Substitutions in a minibinder against hydrogenase maturation factor HypA

The target is hydrogenase maturation factor HypA from Cyanophyceae.

Target sequence: MHELSLMDAVREQALEQAALHGAGRITAITLRVGSLAGVEIEALRLAHTVVMAGTIAAGSRLEIEAVSSECLCAACEQPFAARDGCCECPRCGRISRELLRGRELQLTSLDLD

Starting binder sequence: QEVIRDPEGSGMRVILRPNLREMARALKHVRRLLRAEITPSMSKSEKARIILRIYRQLRREGDEASAEMALIVGRRILQ

Predicted complex (target, then binder):
């Protein structure tokens, strides 16, 4: 499962940061996830539970900042909400190929004790 | 690396920015490289030399994400 591999990498980074700062617990992990990032949020939550079990991150909170998708209409010079990565401008009907946001997939913070 | 400390306790928040796709690729790549060369019977000194050689090789190739991951995984192996 793709989400397991992503969470595996999160675990490696989280354990490294905990060691670097002398922390004994990881209490929260925050991800920023765009609606077009290609990941399922509930699968990420399951992967988090499985991957962090038996580590100092077991029982940590997984905080997900969802990012909605937006396109830029070049003709109207206005952003608009995307649908399934296909950006049809609601003002002029043209298809935009400029995605302003929605593909984010980032580890943004760790809370350590 | 930015850290925000809890003024009333020992807690802290570490601010990060890594891309998860790049991290996952790097982890897979590094695990393959290390698994091919490191065995449990090796001394810590032998393991450390291999880890540092792989790190330097990845740096020379311009694969900075994998180079960083080699150190992360390598430090865990040396524990």
């Amino acid at each position: 499962m793709h989400e397991l591999s992503l969470m595996d990498a999160v675990r490696e980074q989280a354990l490294e940061q905990a060691a670097l700062h002398g922390a004994g617990r990881i209490t929260a992990i925050t991800l920023r996830v765009g609606s077009l990032a290609g990941v399922e949020i509930e699968a990420l939550r399951l992967a988090h539970t499985v991957v962090m079990a038996g580590t100092i991150a077991a029982g940590s909170r997984l905080e997900i900042e969802a990012v909605s998708s937006e396109c830029l209409c070049a003709a109207c010079e206005q952003p608009f909400a995307a649908r399934d990565g296909c950006c049809e401008c609601p003002r002029c009907g043209r298809i935009s190929r400029e995605l302003l946001r929605g593909r984010e997939l980032q580890l943004t913070s760790l809370d350590l004790d | 690396q930015e850290v925000i400390r809890d003024p009333e306790g020992s807690g802290m928040r570490v601010i990060l920015r890594p891309n998860l796709r790049e991290m996952a690729r790097a982890l897979k790549h590094v695990r393959r490289l290390l698994r091919a060369e490191i065995t449990p019977s090796m001394s810590k000194s032998e393991k450390a030399r291999i880890i540092l050689r792989i790190y330097r090789q990845l740096r020379r190739e311009g694969d900075e994400a994998s180079a960083e991951m080699a150190l992360i995984v390598g430090r865990r192996i040396l524990q």

All structures and effects on binding described here are computed predictions, not measurements.

Trial 1. Our model suggests that methionine in place of binder Val3, with alanine in place of Leu16, hinders recognition of the target. Met3 still rests against target His21. Ala16 keeps its backbone hydrogen bond to target Thr108 but gives up leucine's packing against Gln17, Leu107 and Leu110, the likelier cost. The starting design remains the template, the best design so far, on which each trial is built.

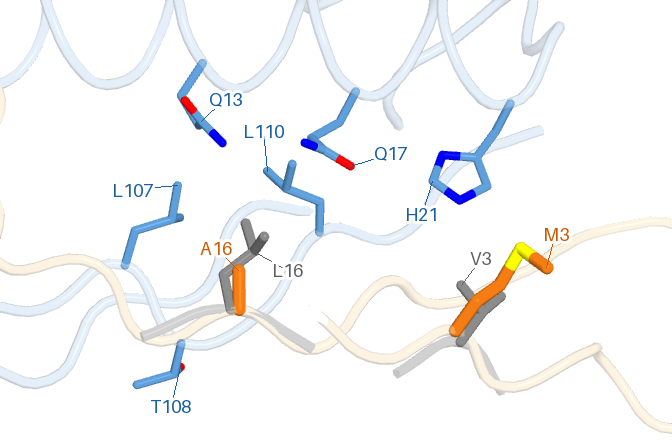
Alanine for Leu16 and methionine for Val3 near target His21, Leu107 and Leu110, with old side chains gray, new ones orange and target residues blue. Only one of the repeated predictions is pictured each time, with dashes for its possible hydrogen bonds; some don't hold up in repeat predictions, and the text doesn't count them.

Trial 2. With asparagine in place of Val3 and valine in place of Ala24, the complex is predicted to be about equally stable. Asn3 trades packing on target His21 for a hydrogen bond, while Val24 reaches target Ser5 as well as Leu6. Neither is kept.

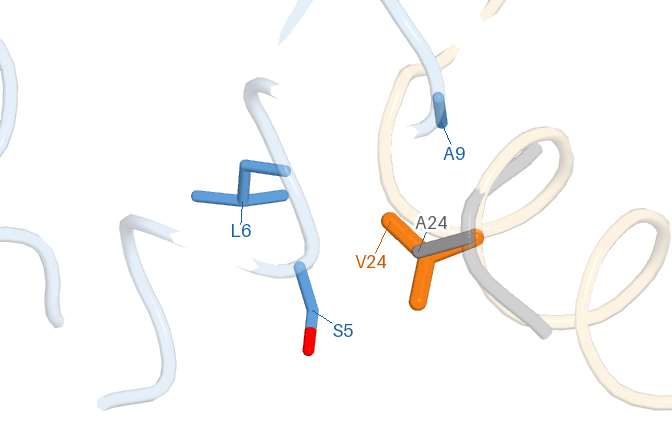
Valine for Ala24, with target Ser5, Leu6 and Ala9.

Trial 3. Glutamate in place of Gln1, with serine in place of Val14, renders the binder far less potent in the prediction. Position 1 still hydrogen-bonds to target Gln17. Ser14 also bonds to Gln17 but loses valine's packing on target His21 and Leu112, suggesting that a polar contact cannot replace a nonpolar fit here.

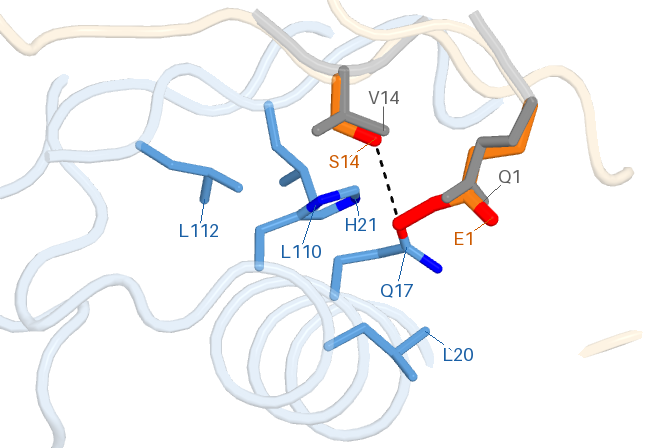
Serine for Val14 and glutamate for Gln1, with target Gln17, His21 and Leu112.

Trial 4. Leucine in place of Met12 is expected to leave the complex essentially unchanged. Both hydrophobic side chains cover target His21 and Leu112, and the backbone hydrogen bond to Leu112 persists. The template keeps methionine.

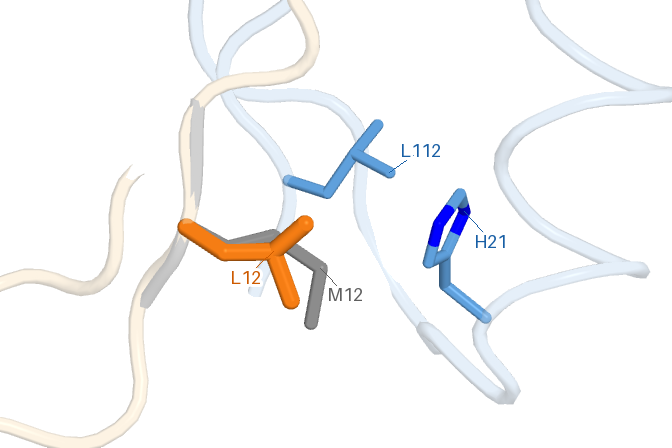
Leucine for Met12, with target His21 and Leu112.

Trial 5. Our model suggests that alanine in place of Gly11, with aspartate in place of Leu16, greatly hinders recognition. Ala11 gains a backbone hydrogen bond to target Leu112. Asp16 loses leucine's packing and bonds to target Gln106 and the Leu107 backbone instead of Thr108. The binder shifts, and its Val3 and Met12 leave target His21. A charge probably suits this leucine-lined site poorly.

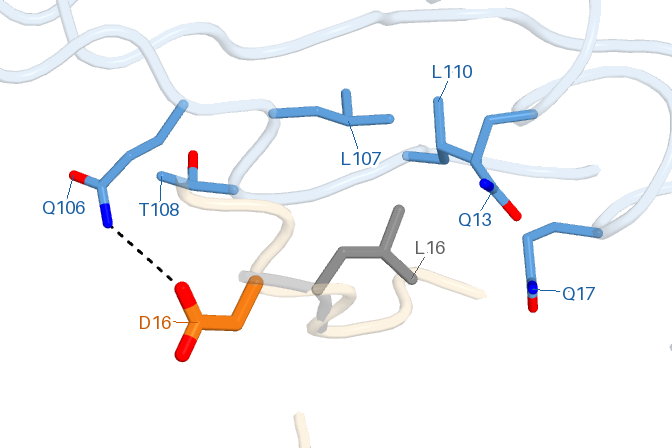
Aspartate for Leu16, with target Gln106, Leu107, Thr108 and Leu110.

Trial 6. With isoleucine in place of binder Leu20, the modelled complex is more stable. At the start of the binder's first helix, Ile20 retains contact with target Val10, Leu31, Leu105, Gln106 and Leu107, and adds Leu6. Binder Met23 also gains packing on target Val10 and Leu107. The differently branched side chain appears to fit this hydrophobic pocket better, and this design becomes the template.

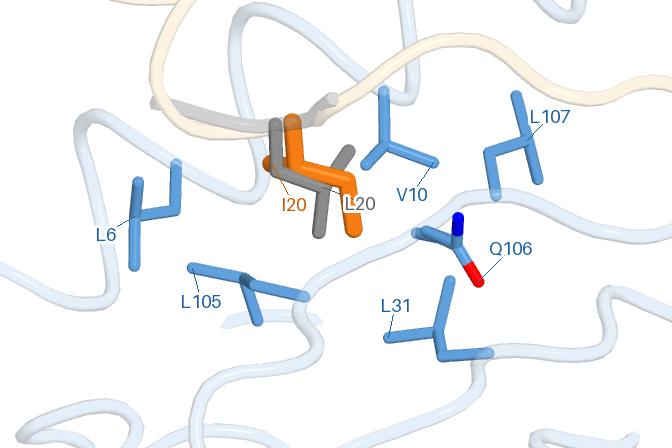
Isoleucine for Leu20, with target Leu6, Val10, Leu31, Leu105 and Leu107.

Trial 7. Phenylalanine in place of Asn19, with arginine in place of Ile72, is predicted to render the binder less potent. Phe19 packs against target Gln106, and Arg72 adds a hydrogen bond to target Gln13 while still lying on Glu12 and Glu16. However, binder Met23 loses its recently gained contacts, which may outweigh these additions.

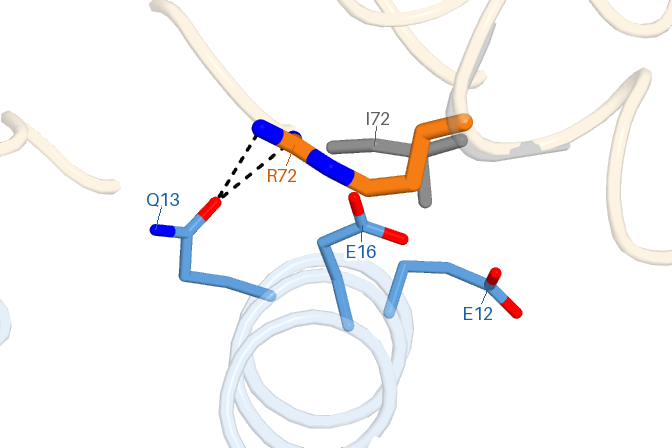
Arginine for Ile72, with target Glu12, Gln13 and Glu16.

Trial 8. Histidine in place of Arg17, with proline in place of Glu64, is expected to strengthen the complex. Histidine, like arginine, only grazes target Gln106 and Leu107, and position 64 makes no lasting contact. Binder Pro18 gains packing on target Leu107, but the contacts do not reveal which substitution helps. Both enter the template.

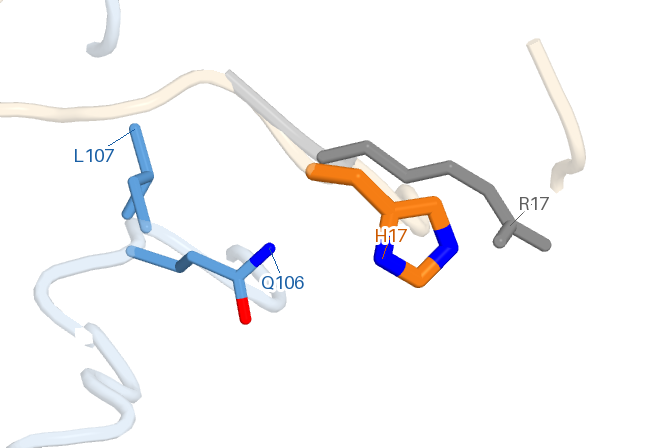
Histidine for Arg17, with target Gln106 and Leu107.

Trial 9. Our model suggests that serine in place of Ala24 has little effect on recognition. Either small side chain sits against target Leu6, so a hydroxyl seems tolerated here. Alanine stays.

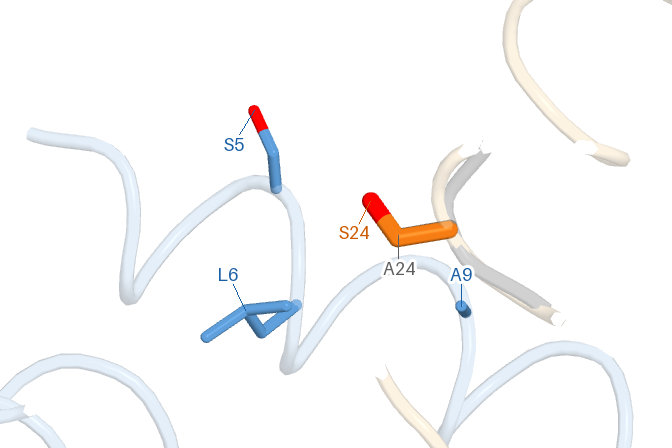
Serine for Ala24, with target Ser5, Leu6 and Ala9.

Trial 10. With serine in place of Val14 and phenylalanine in place of Ala24, the predicted complex is far less stable. Ser14 again exchanges packing on target His21 and Leu112 for a hydrogen bond to Gln17. Phe24 touches target Ser5 and Leu6, while binder Ile72 loses target Glu12. The resemblance to trial 3 implicates serine without clearing phenylalanine.

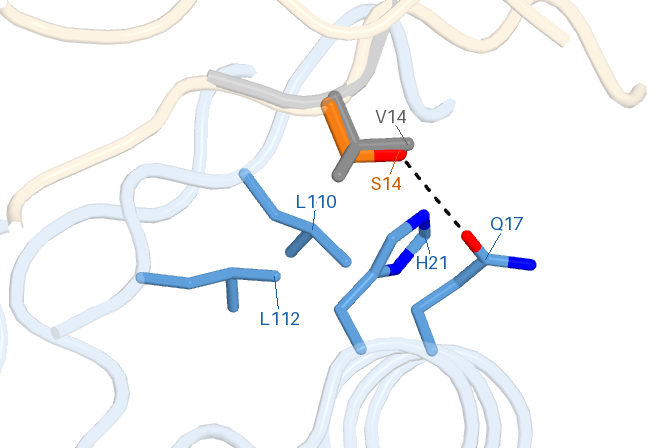
Serine for Val14, with target Gln17, His21, Leu110 and Leu112.

Trial 11. Proline in place of Arg13, with glycine in place of Leu27, renders the binder far less potent in the model, which can no longer place it reliably on the target. Arg13 supplies the template with a salt bridge to target Asp111 and packing on Ser109, and Leu27 covers target Asp8, Ala9 and Glu12. Proline may also distort the strand, and glycine may loosen the helix.

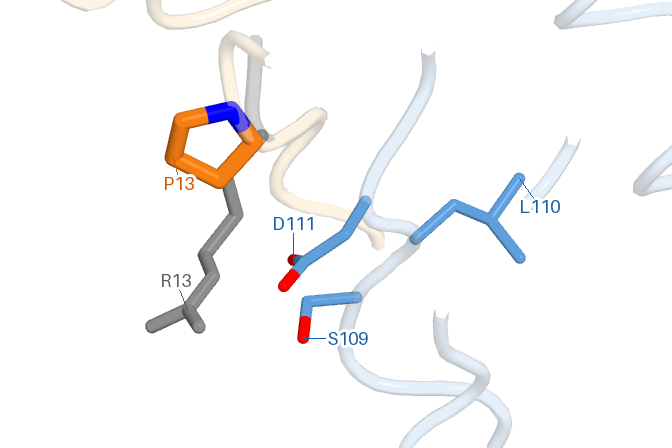
Proline for Arg13, with target Ser109, Leu110 and Asp111.

Trial 12. Valine in place of Met12, with histidine in place of Leu16, is expected to weaken the complex greatly. Both keep their backbone hydrogen bonds, but the shorter Val12 no longer packs on target His21 or Leu112. His16 touches target Gln13 and Leu107 while losing Gln17 and Leu110. Either loss of nonpolar cover could be responsible.

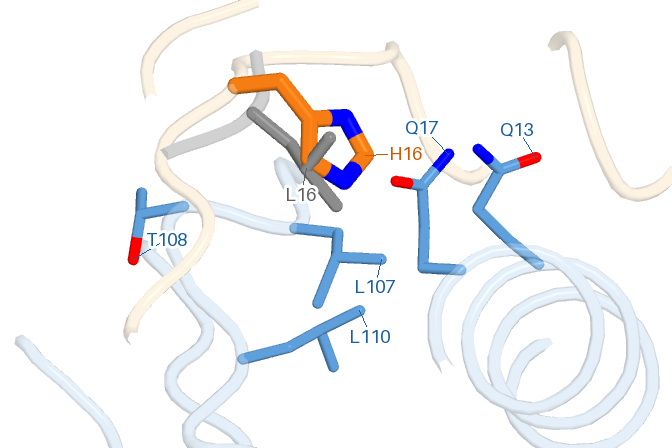
Histidine for Leu16, with target Gln13, Gln17, Leu107 and Leu110.

Trial 13. Our model suggests that glutamate in place of binder Arg21 hinders recognition. Arginine hydrogen-bonds to the backbone of target Ala37 and lies against Leu105, whereas glutamate merely brushes target His2, Leu6 and Leu105. A carboxylate cannot donate a hydrogen bond to a backbone carbonyl, which probably contributes.

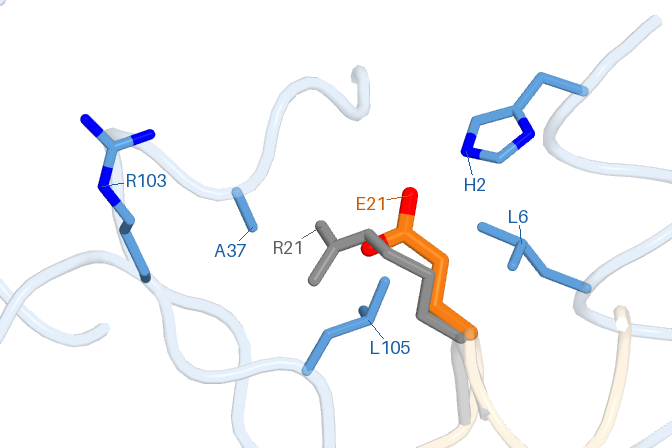
Glutamate for Arg21, with target His2, Leu6, Ala37 and Leu105.

Trial 14. With glycine in place of Gln1 and threonine in place of Val14, the computed complex is far less stable. Gln1 has only marginal contact to lose in this template. Thr14 keeps target His21 but loses Leu112, suggesting that even a polar side chain of valine's shape fits poorly.

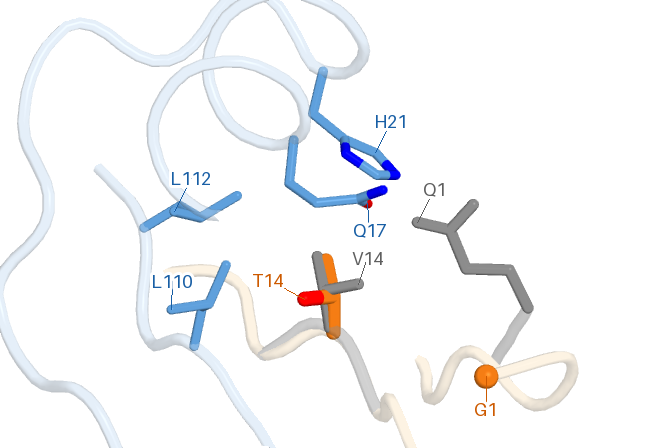
Threonine for Val14 and glycine for Gln1, with target Gln17, His21 and Leu112.

Trial 15. Valine in place of Ile15 is predicted to render the binder neither more nor less potent. Both residues only skim target Thr108 and Ser109, so the missing carbon apparently matters little. Isoleucine stays.

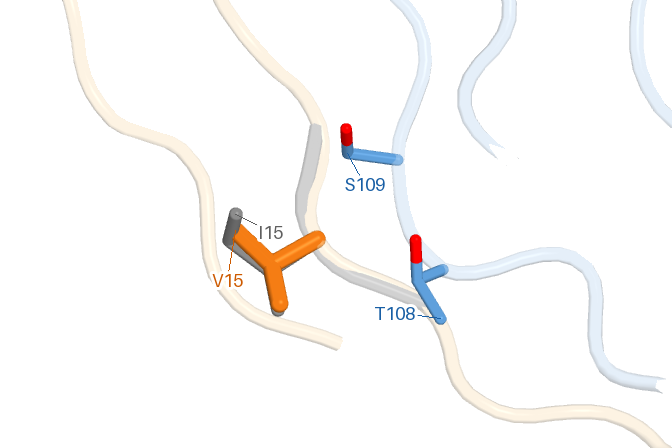
Valine for Ile15, with target Thr108 and Ser109.

Trial 16. Alanine in place of Leu16, with histidine in place of Arg21, is expected to weaken the complex greatly. The new histidine preserves arginine's contacts with target Ala37 and Leu105. Ala16 again loses packing on target Gln17, Leu107 and Leu110, making it the more likely cause, although the contacts do not explain why the drop exceeds that in trial 1.

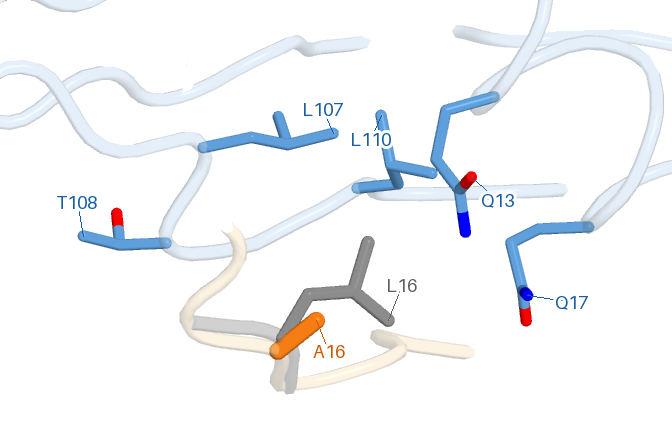
Alanine for Leu16, with target Gln17, Leu107 and Leu110.

Trial 17. Our model suggests that glutamate in place of Arg31, with proline in place of Glu68, hinders recognition. Arg31 forms salt bridges with target Asp8 and Glu12 despite the nearby Arg11, whereas Glu31 makes no stable contact, plausibly repelled by those acids. Pro68 loses only a faint contact with target Gln13 but could disturb the binder's third helix.

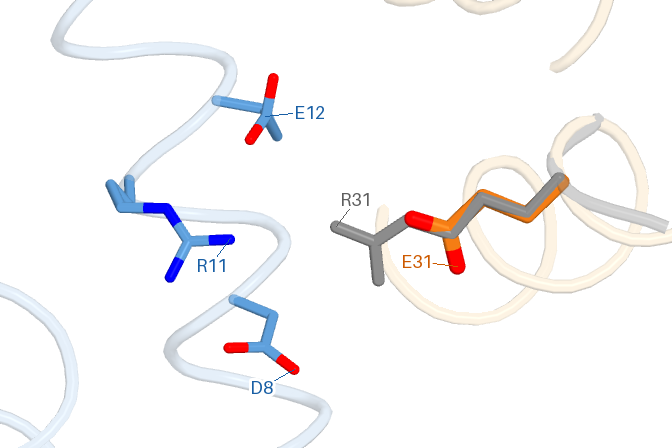
Glutamate for Arg31, with target Asp8, Arg11 and Glu12.

Trial 18. With tyrosine in place of Val14, the complex is predicted to be far less stable. Tyr14 keeps valine's contacts, but binder Val3 and Met12 lose target His21, and Met12 also stops packing on Leu112. The large ring appears to crowd out its neighbors. Together with serine and threonine, this suggests that the site needs a side chain both compact and nonpolar.

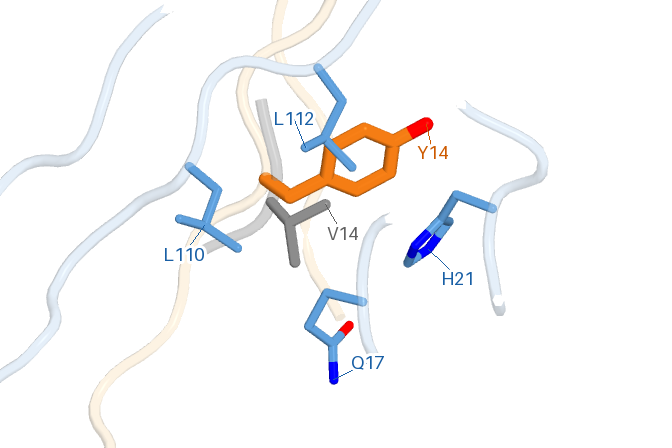
Tyrosine for Val14, with target His21, Leu110 and Leu112.

Trial 19. Lysine in place of Pro18, with methionine in place of Leu52, renders the binder more potent in the prediction. Lys18 keeps the backbone hydrogen bond to target Leu107 and packs on Gln13 instead of Leu107. Binder Arg21 gains a hydrogen bond to the backbone of target Arg103. Met52 has no persistent target contact, but an indirect contribution cannot be excluded. Both are kept.

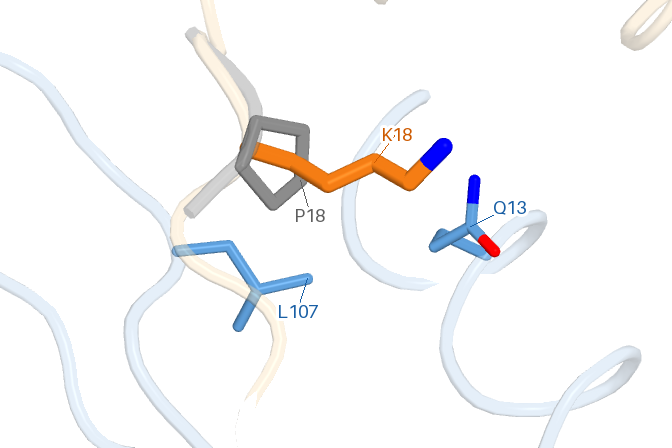
Lysine for Pro18, with target Gln13 and Leu107.

The design from trial 19 is the best overall, with a confidently modelled interface and far better predicted binding than the start. It carries His17, Lys18, Ile20, Met52 and Pro64.

Final binder sequence: QEVIRDPEGSGMRVILHKNIREMARALKHVRRLLRAEITPSMSKSEKARIIMRIYRQLRREGDPASAEMALIVGRRILQ

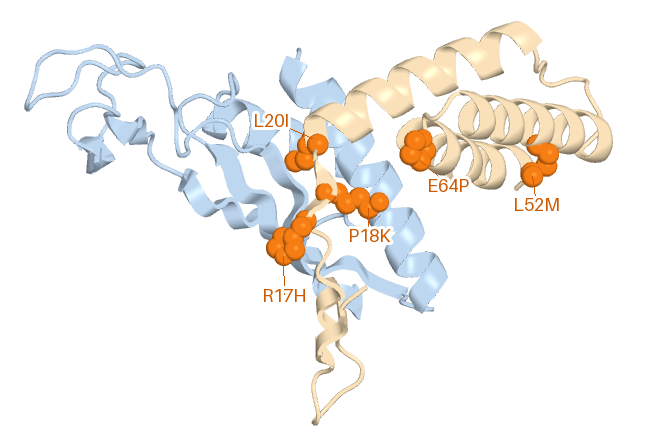
The final complex, with the target pale blue, the binder pale orange and side chains that differ from the start as orange spheres.

The predictions favor a binder that pairs its backbone with the target strand from Leu105 to Leu112 and packs hydrophobic side chains alongside it. Binder position 12 suits methionine or leucine and position 14 valine, both against target His21 and Leu112. Position 16 favors leucine against target Leu107 and Leu110, although it is never varied alone. Position 20 prefers isoleucine to leucine in the pocket around target Leu6, Val10 and Leu31, with binder Met23 and Leu27 continuing along the target helix.

Around this core, the favored designs keep a hydrogen-bond donor at position 21 for the backbone of target Ala37, and arginines at 13, 31, 75 and 76 facing target Asp111, Asp8, Glu16 and Glu12, respectively. Positions 15 and 24 tolerate conservative changes. The predictions argue against polar or bulky residues at 14, small or polar residues at 16, glutamate at 21 and probably at 31, and proline at 13 combined with glycine at 27.